The target is 2-iminobutanoate/2-iminopropanoate deaminase.

Target sequence: MSKTIATENAPAAIGPYVQGVDLGSMVITSGQIPVDPKTGAVAEDVSAQARQSLENVKAIVEAAGLKVGDIVKTTVFVKDLNDFATVNATYEAFFTEHNATFPARSCVEVARLPKDVKIEIEAIAVRR

Starting minibinder sequence: GSNKDYDYFEYTFRFRTKDGELVTIPNLGPLNIKKDYDPEEVAEAEREQLREALGDFAVGEVELVSIRRLN

Computed backbone of the complex, before any changes:
């Protein structure tokens, strides 16, 4: 049976969705916009936004008892692919800091993101 | 809209889980058209990263099923 994931360390779900689902062998997060779960703020800088989205994903994955190194797939939604090099630098640093291998990744440019943020990241992790 | 400096490629991978399930994953990767890139080399690097990330969750190799340009 699947279980919903809820943690105070990621932005609260304020709509018809959950932060993530735990399917046993797999954990799937909702898309994480870069809202700070403590303050509700969104940083202006895309590098700071990328970091916050990844921290929100991490919080959901950890609430299921897994680690950043258990993430096997990400999807990165960007407002503007001209930010891709900056996003990549932050993304690489994040996984490297956690001694994690890089997951498979999709990255796409989108017309608009919630709260007009510059980035949103979702992830799939596996329980080994 | 799409950024005109990038080609989009879909790299479709397939692997079998330790529980016997066959999984197919399409990955979208933007590649900067101003760089001299080889999509097959990129796909092989992506395959190797995915195989490593999966660890014992998957058995055997990760297969590259297809490479498809989307734009």
């Amino acid at each position: 049976m699947s279980k919903t994931i809820a943690t105070e360390n990621a932005p609260a779900a304020i709509g018809p969705y959950v932060q993530g689902v735990d399917l046993g062998s797999m954990v799937i997060t909702s898309g994480q916009i870069p809202v700070d779960p403590k303050t509700g703020a969104v940083a202006e800088d895309v590098s700071a936004q990328a970091r916050q989205s990844l921290e929100n994903v991490k919080a959901i994955v950890e609430a299921a008892g897994l680690k950043v190194g258990d993430i096997v797939k990400t999807t990165v939604f960007v407002k503007d692919l001209n930010d891709f090099a900056t996003v990549n630098a932050t993304y690489e640093a994040f996984f490297t800091e956690h001694n994690a291998t890089f997951p498979a990744r999709s990255c796409v440019e989108v017309a608009r993101l919630p709260k007009d943020v510059k980035i949103e990241i979702e992830a799939i992790a596996v329980r080994r | 809209g799409s950024n005109k400096d990038y080609d989009y490629f879909e790299y479709t991978f397939r692997f079998r889980t330790k529980d016997g399930e066959l999984v197919t994953i399409p990955n979208l990767g933007p590649l900067n058209i101003k760089k001299d890139y080889d999509p097959e080399e990129v796909a092989e690097a992506e395959r190797e990263q995915l195989r490593e990330a999966l660890g014992d969750f998957a058995v055997g190799e990760v297969e590259l099923v297809s490479i498809r340009r989307l734009n």

All structures and binding effects described here are predicted by computation, and none has been measured in a lab.

## Design 1

Changing binder Gly29 to Ile raises predicted affinity, and this design becomes the reference. The glycine, in the second strand, has no steady target contact, while isoleucine just grazes target Arg105. Elsewhere, binder Ser2 gains hydrogen bonds to target Asp80, Leu81 and Glu109, and contacts with target Asn82 and Phe84 drop away. A beta-branched residue suits a strand better than glycine does, so the benefit may come from a steadier backbone.

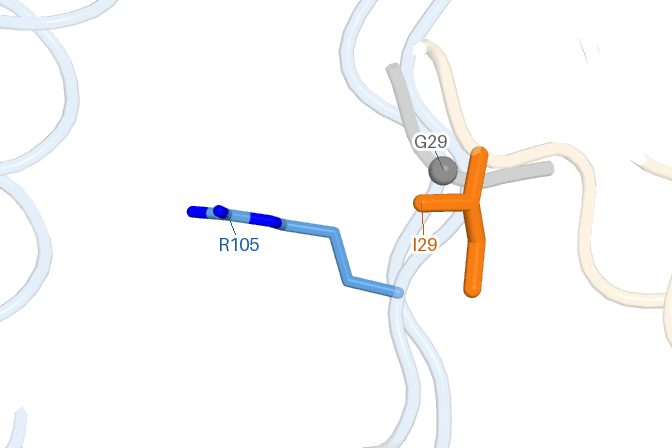
Gly29 to Ile beside target Arg105, with the old residue in gray, the new side chain in orange and the target residue in blue. Each close-up shows one of several predicted models, with close polar atoms joined by dashes; the text counts only contacts that most of the models share.

## Design 2

With binder Ser2 to Tyr and Lys18 to Asp, both in loops, predicted affinity is much lower. No reliable complex emerges. In the reference, Ser2 makes the hydrogen bonds just described, and Lys18 bonds to the backbone of target Arg128. Tyrosine may be too bulky, and aspartate cannot donate a hydrogen bond as lysine does, so either could be responsible.

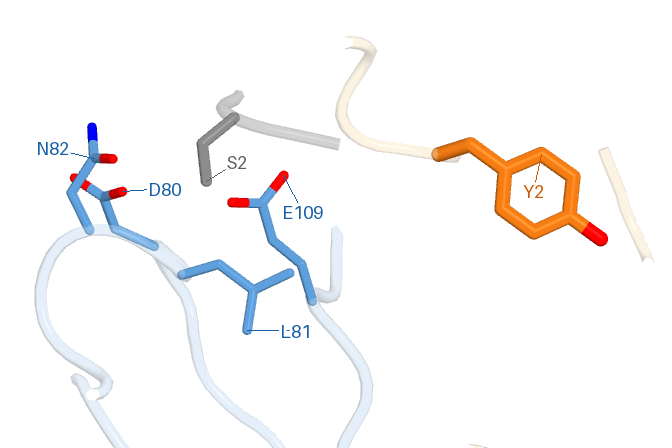
Ser2 to Tyr, overlaid on the reference pose near target Asp80, Leu81, Asn82 and Glu109.

## Design 3

Ala53 to Ile and Leu54 to Val, in the binder's helix, are computed to be strongly unfavorable. Both original residues rest against target Val72 and hydrogen-bond through their backbones to target Arg128. The variant cannot be placed with confidence. Beta-branched side chains tend to suit helices poorly and may distort this stretch.

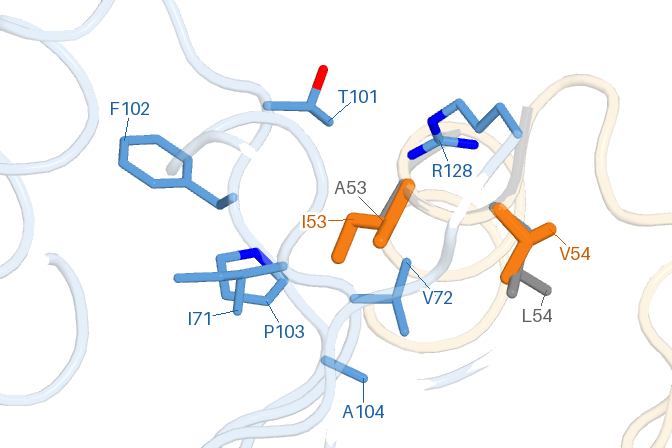
Ala53 to Ile and Leu54 to Val, overlaid on the reference pose near target Val72, Pro103 and Arg128.

## Design 4

The modelled interaction gets weaker with Gly1 to Met at the binder's N-terminus. Either residue only brushes target Glu109, so the direct contact explains little. Neighboring Ser2 loses its hydrogen bonds to target Asp80 and Leu81, which may account for the cost.

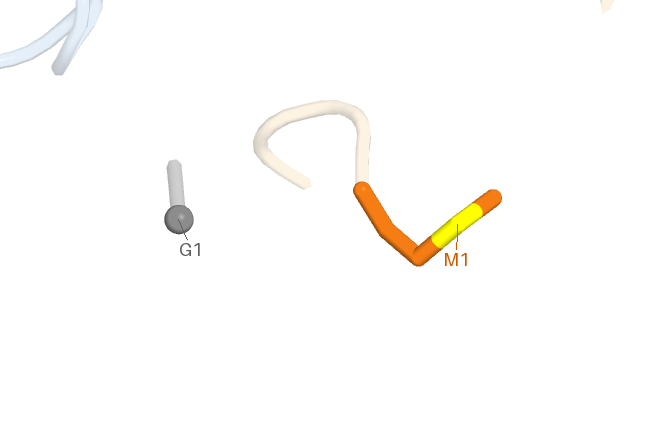
Gly1 to Met, with the reference binder overlaid on the new pose and no target residue near enough to show.

## Design 5

Pairing Pro30 to Val in the binder's second strand with Gln49 to Phe in its helix lowers predicted affinity sharply. In the reference, Pro30 sits against target Leu81 and Cys107, while Gln49 lies against target Phe102 and hydrogen-bonds to its backbone. The variant has no dependable binding pose, so it is unclear which edit does the damage.

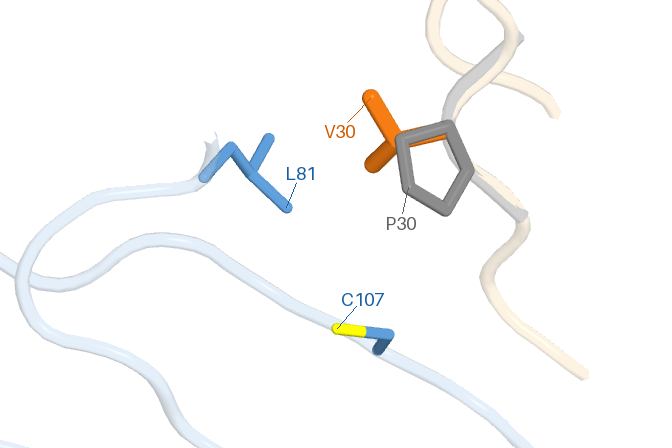
Pro30 to Val, overlaid on the reference pose beside target Leu81 and Cys107.

## Design 6

Binder Lys18 to Glu together with Gln49 to Ser is computed to be unfavorable. Glu18 loses the hydrogen bond to the backbone of target Arg128. Ser49 keeps the bond to the backbone of target Phe102, but the shorter side chain no longer packs against that residue. Either loss could matter.

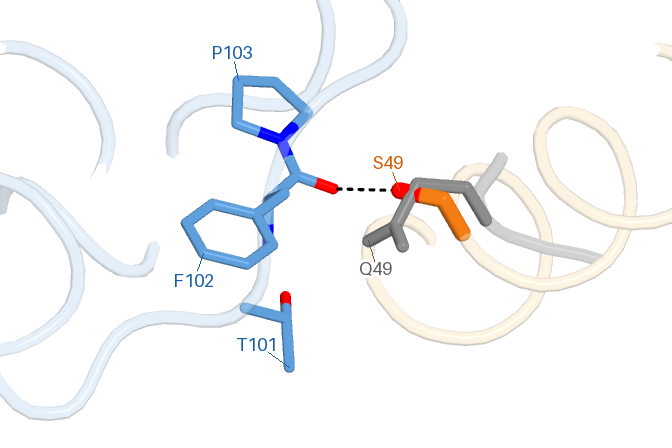
Gln49 to Ser near target Thr101, Phe102 and Pro103.

## Design 7

Tyr8 to Leu and Leu28 to Glu, in the binder's first and second strands, make the modelled interaction far weaker. No trustworthy pose is found. Both original side chains cover target Val108, and Tyr8 also contacts target Leu81 and hydrogen-bonds to the Glu109 backbone. Leucine's side chain cannot make that bond, and glutamate would probably put a charge against nonpolar surface.

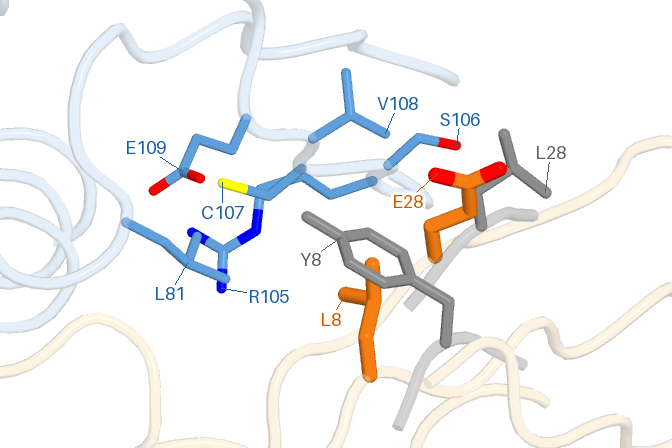
Tyr8 to Leu and Leu28 to Glu, with target Leu81 and Arg105 through Glu109.

## Design 8

For binder Leu28 to Met with Leu50 to Ile, predicted affinity is lower. Met28 keeps the backbone hydrogen bonds to target Ser106 and Cys107 and the contact with Val108, but stops packing against Ser106. In the helix, Ile50 touches target Ala104 as leucine does. Binder Ser2 also loses hydrogen bonds, so the cost may be spread over several places.

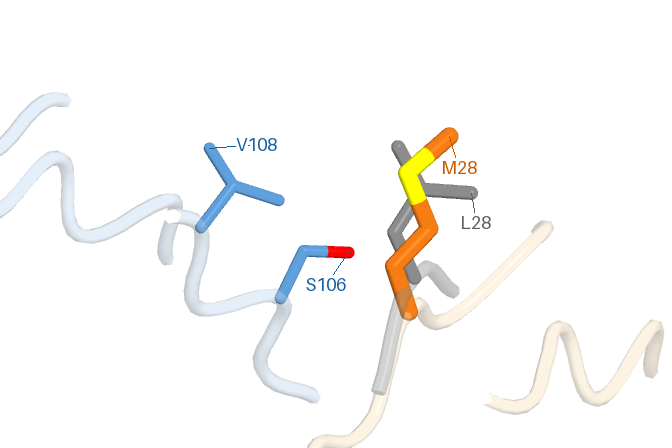
Leu28 to Met beside target Ser106 and Val108.

## Design 9

Ile25 to Leu and Pro30 to Ala, both in the binder's second strand, weaken the modelled interaction. Leu25 preserves the contact with target Lys73, whereas Ala30 packs against target Leu81 but no longer Cys107. That lost packing, along with hydrogen bonds lost at binder Ser2, may outweigh a new bond from binder Asn27 to target Ser106.

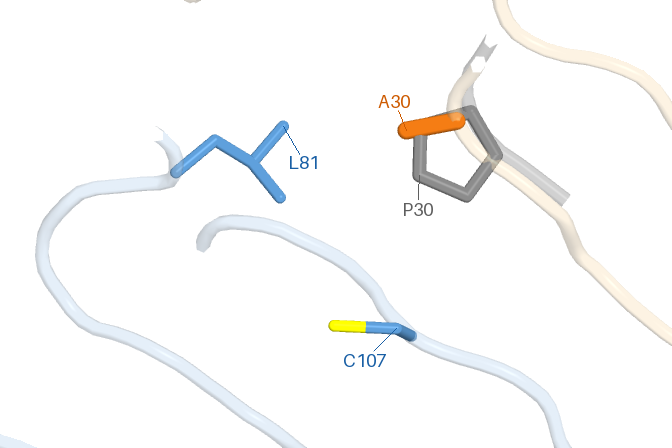
Pro30 to Ala next to target Leu81 and Cys107.

## Design 10

Gly55 to Glu, in the loop after the binder's helix, is computed to be unfavorable. Glycine only skims target Arg128, while Glu55 forms a backbone hydrogen bond to it. However, binder Lys18 and Leu54 lose their bonds to Arg128, and binder Gln49 loses its bond to target Phe102. Glycine may allow a turn that keeps these residues in place.

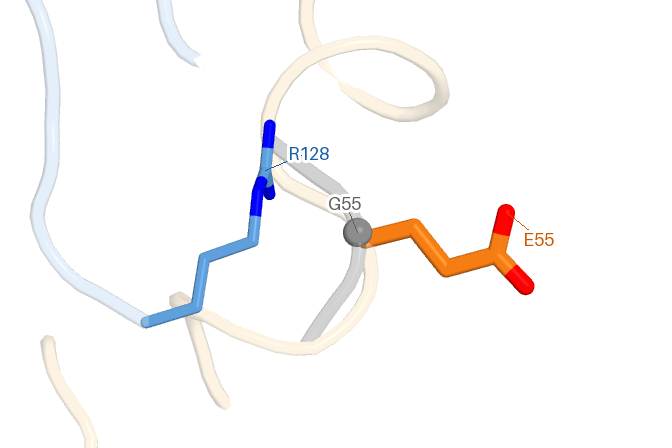
Gly55 to Glu beside target Arg128.

## Design 11

Predicted affinity drops steeply with Leu50 to Asp and Ala53 to Asp in the binder's helix. The original residues face target Ala104 and Val72, respectively, and the variant finds no convincing position on the target. Burying carboxylates against those nonpolar side chains would probably cost them their water without offering a partner.

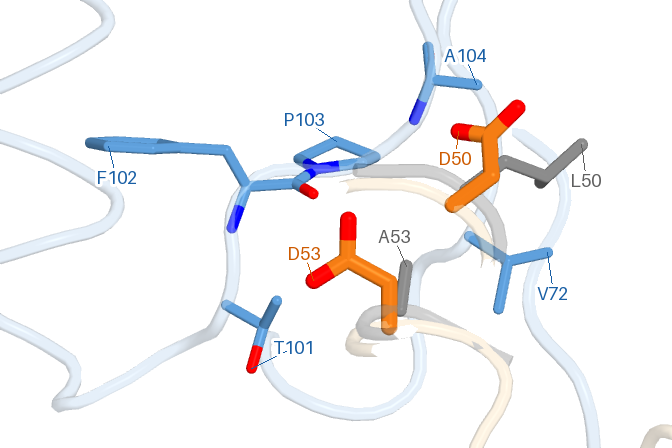
Leu50 to Asp and Ala53 to Asp, overlaid on the reference pose near target Val72 and Thr101 through Ala104.

## Design 12

Binder Asn27 to His with Leu50 to Phe strengthens the modelled interaction, and both edits join Ile29 in the reference. Asn27, in the second strand, makes only glancing contacts, whereas His27 settles against target Lys73 and Ala104. Phe50 keeps leucine's contact with Ala104. The rings may fill this area better, although their contributions cannot be separated. The gain comes despite lost hydrogen bonds from binder Ser2 to target Asp80 and from binder Pro26 to target Lys73.

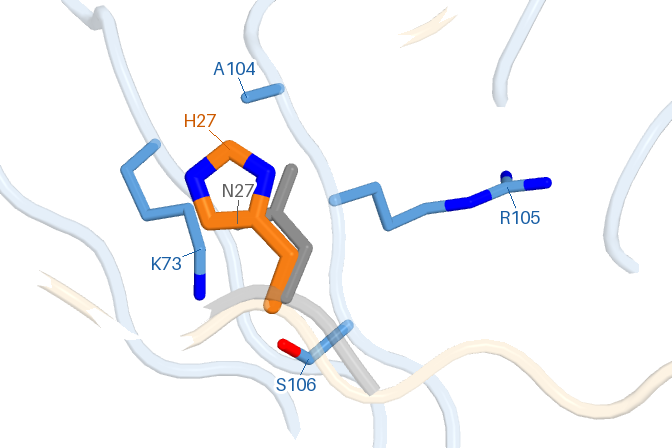
Asn27 to His among target Lys73, Ala104, Arg105 and Ser106.

## Design 13

With binder Tyr8 to Val and the reversal Phe50 to Leu, predicted affinity is far lower. Val8 hardly reaches target Val108 and loses both the packing against target Leu81 and the bond to the Glu109 backbone. Leu50 still contacts target Ala104. The contacts point to the missing tyrosine, though removing the phenylalanine may contribute.

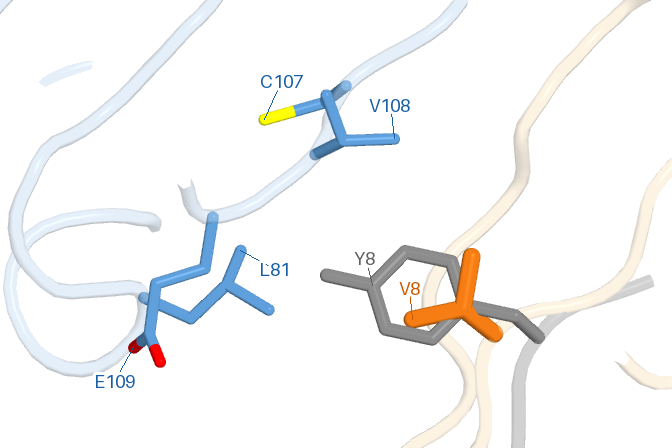
Tyr8 to Val near target Leu81, Cys107, Val108 and Glu109.

## Design 14

On its own, binder Pro30 to Ala is computed to be highly unfavorable. Alanine makes a backbone-to-backbone hydrogen bond with target Cys107 but gives up proline's packing against Leu81 and Cys107. Binder Tyr8 also loses its bond to target Glu109. This isolates the proline's importance, and suggests that its ring both fits the surface and holds nearby residues in position.

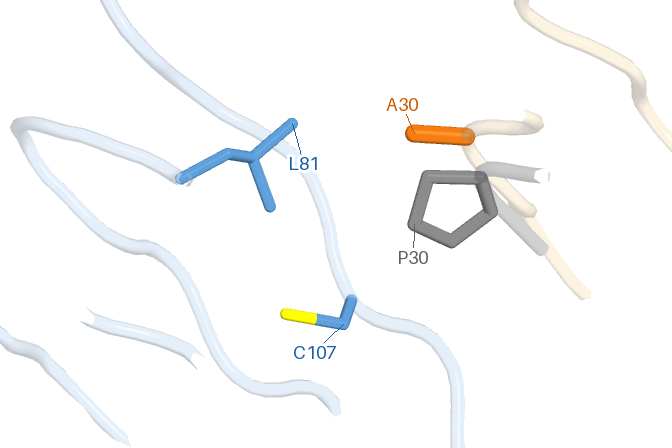
Pro30 to Ala beside target Leu81 and Cys107.

## Design 15

Binder Asp19 to Asn and Leu28 to Trp give higher predicted affinity, and both are carried into the reference. Loop position 19 only brushes target Ser25 before and after. Trp28 keeps the backbone bonds to target Ser106 and Cys107 and the Val108 contact, and adds packing against Ser106, which Leu28 lacks in design 12. Binder Ala53 and Phe57 gain contacts with target Pro103 and Met26, respectively, while Gln49 stops packing against target Phe102. The broad indole ring is the likelier cause, but it is not tested alone.

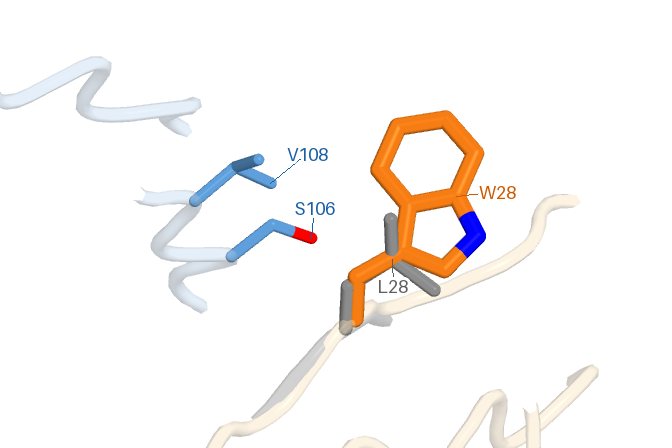
Leu28 to Trp next to target Ser106 and Val108.

## Design 16

Gly55 to Val and Phe57 to Gln, in the loop following the binder's helix, leave the modelled interaction much weaker. Val55 has no steady contact. Gln57 hydrogen-bonds to the backbones of target Asp70 and Val126, but loses phenylalanine's packing against target Ser25 and Met26. Binder Ala53 and Leu54 also lose their bonds to target Arg128. The new polar contacts apparently cannot make up for these losses.

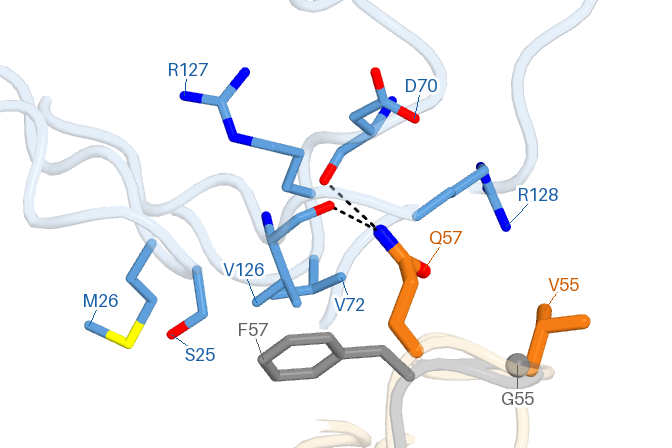
Gly55 to Val and Phe57 to Gln near target Ser25, Met26, Asp70, Val126 and Arg128.

## What the predictions favor

The best overall is design 15, with much higher predicted affinity than the starting binder. It carries Asp19 to Asn, Asn27 to His, Leu28 to Trp, Gly29 to Ile and Leu50 to Phe.

Final sequence: GSNKDYDYFEYTFRFRTKNGELVTIPHWIPLNIKKDYDPEEVAEAEREQFREALGDFAVGEVELVSIRRLN

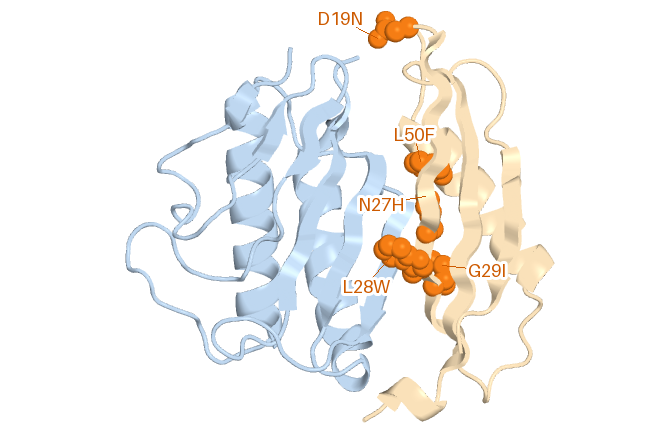
The whole final complex, with the target in pale blue, the binder in pale orange and the side chains that differ from the start as orange spheres.

The predictions favor a binder strand that hydrogen-bonds through its backbone to target Ser106 and Cys107 and covers the surrounding surface. That means histidine at binder position 27 against target Lys73, a large aromatic at 28 over target Ser106 and Val108, a strand-friendly isoleucine at 29, and proline at 30 against target Leu81 and Cys107. Of these, only positions 29 and 30 are tested by single edits.

Along the binder's helix and the next loop, they favor nonpolar side chains: Phe50 on target Ala104, a small Ala53 and Leu54 on target Val72, and Phe57 on target Met26 and Val126, with glycine kept at 55. Binder Ser2 and Tyr8 supply hydrogen bonds to target Glu109, and binder Lys18 supplies one to target Arg128.

The edits to avoid, judging mostly from paired changes, are acidic residues at binder positions 18, 28, 50, 53 and 55, beta-branched residues at 53 to 55, and removal of the rings at 8, 30 and 57. A new hydrogen bond is a poor trade in these models when it comes at the cost of established packing.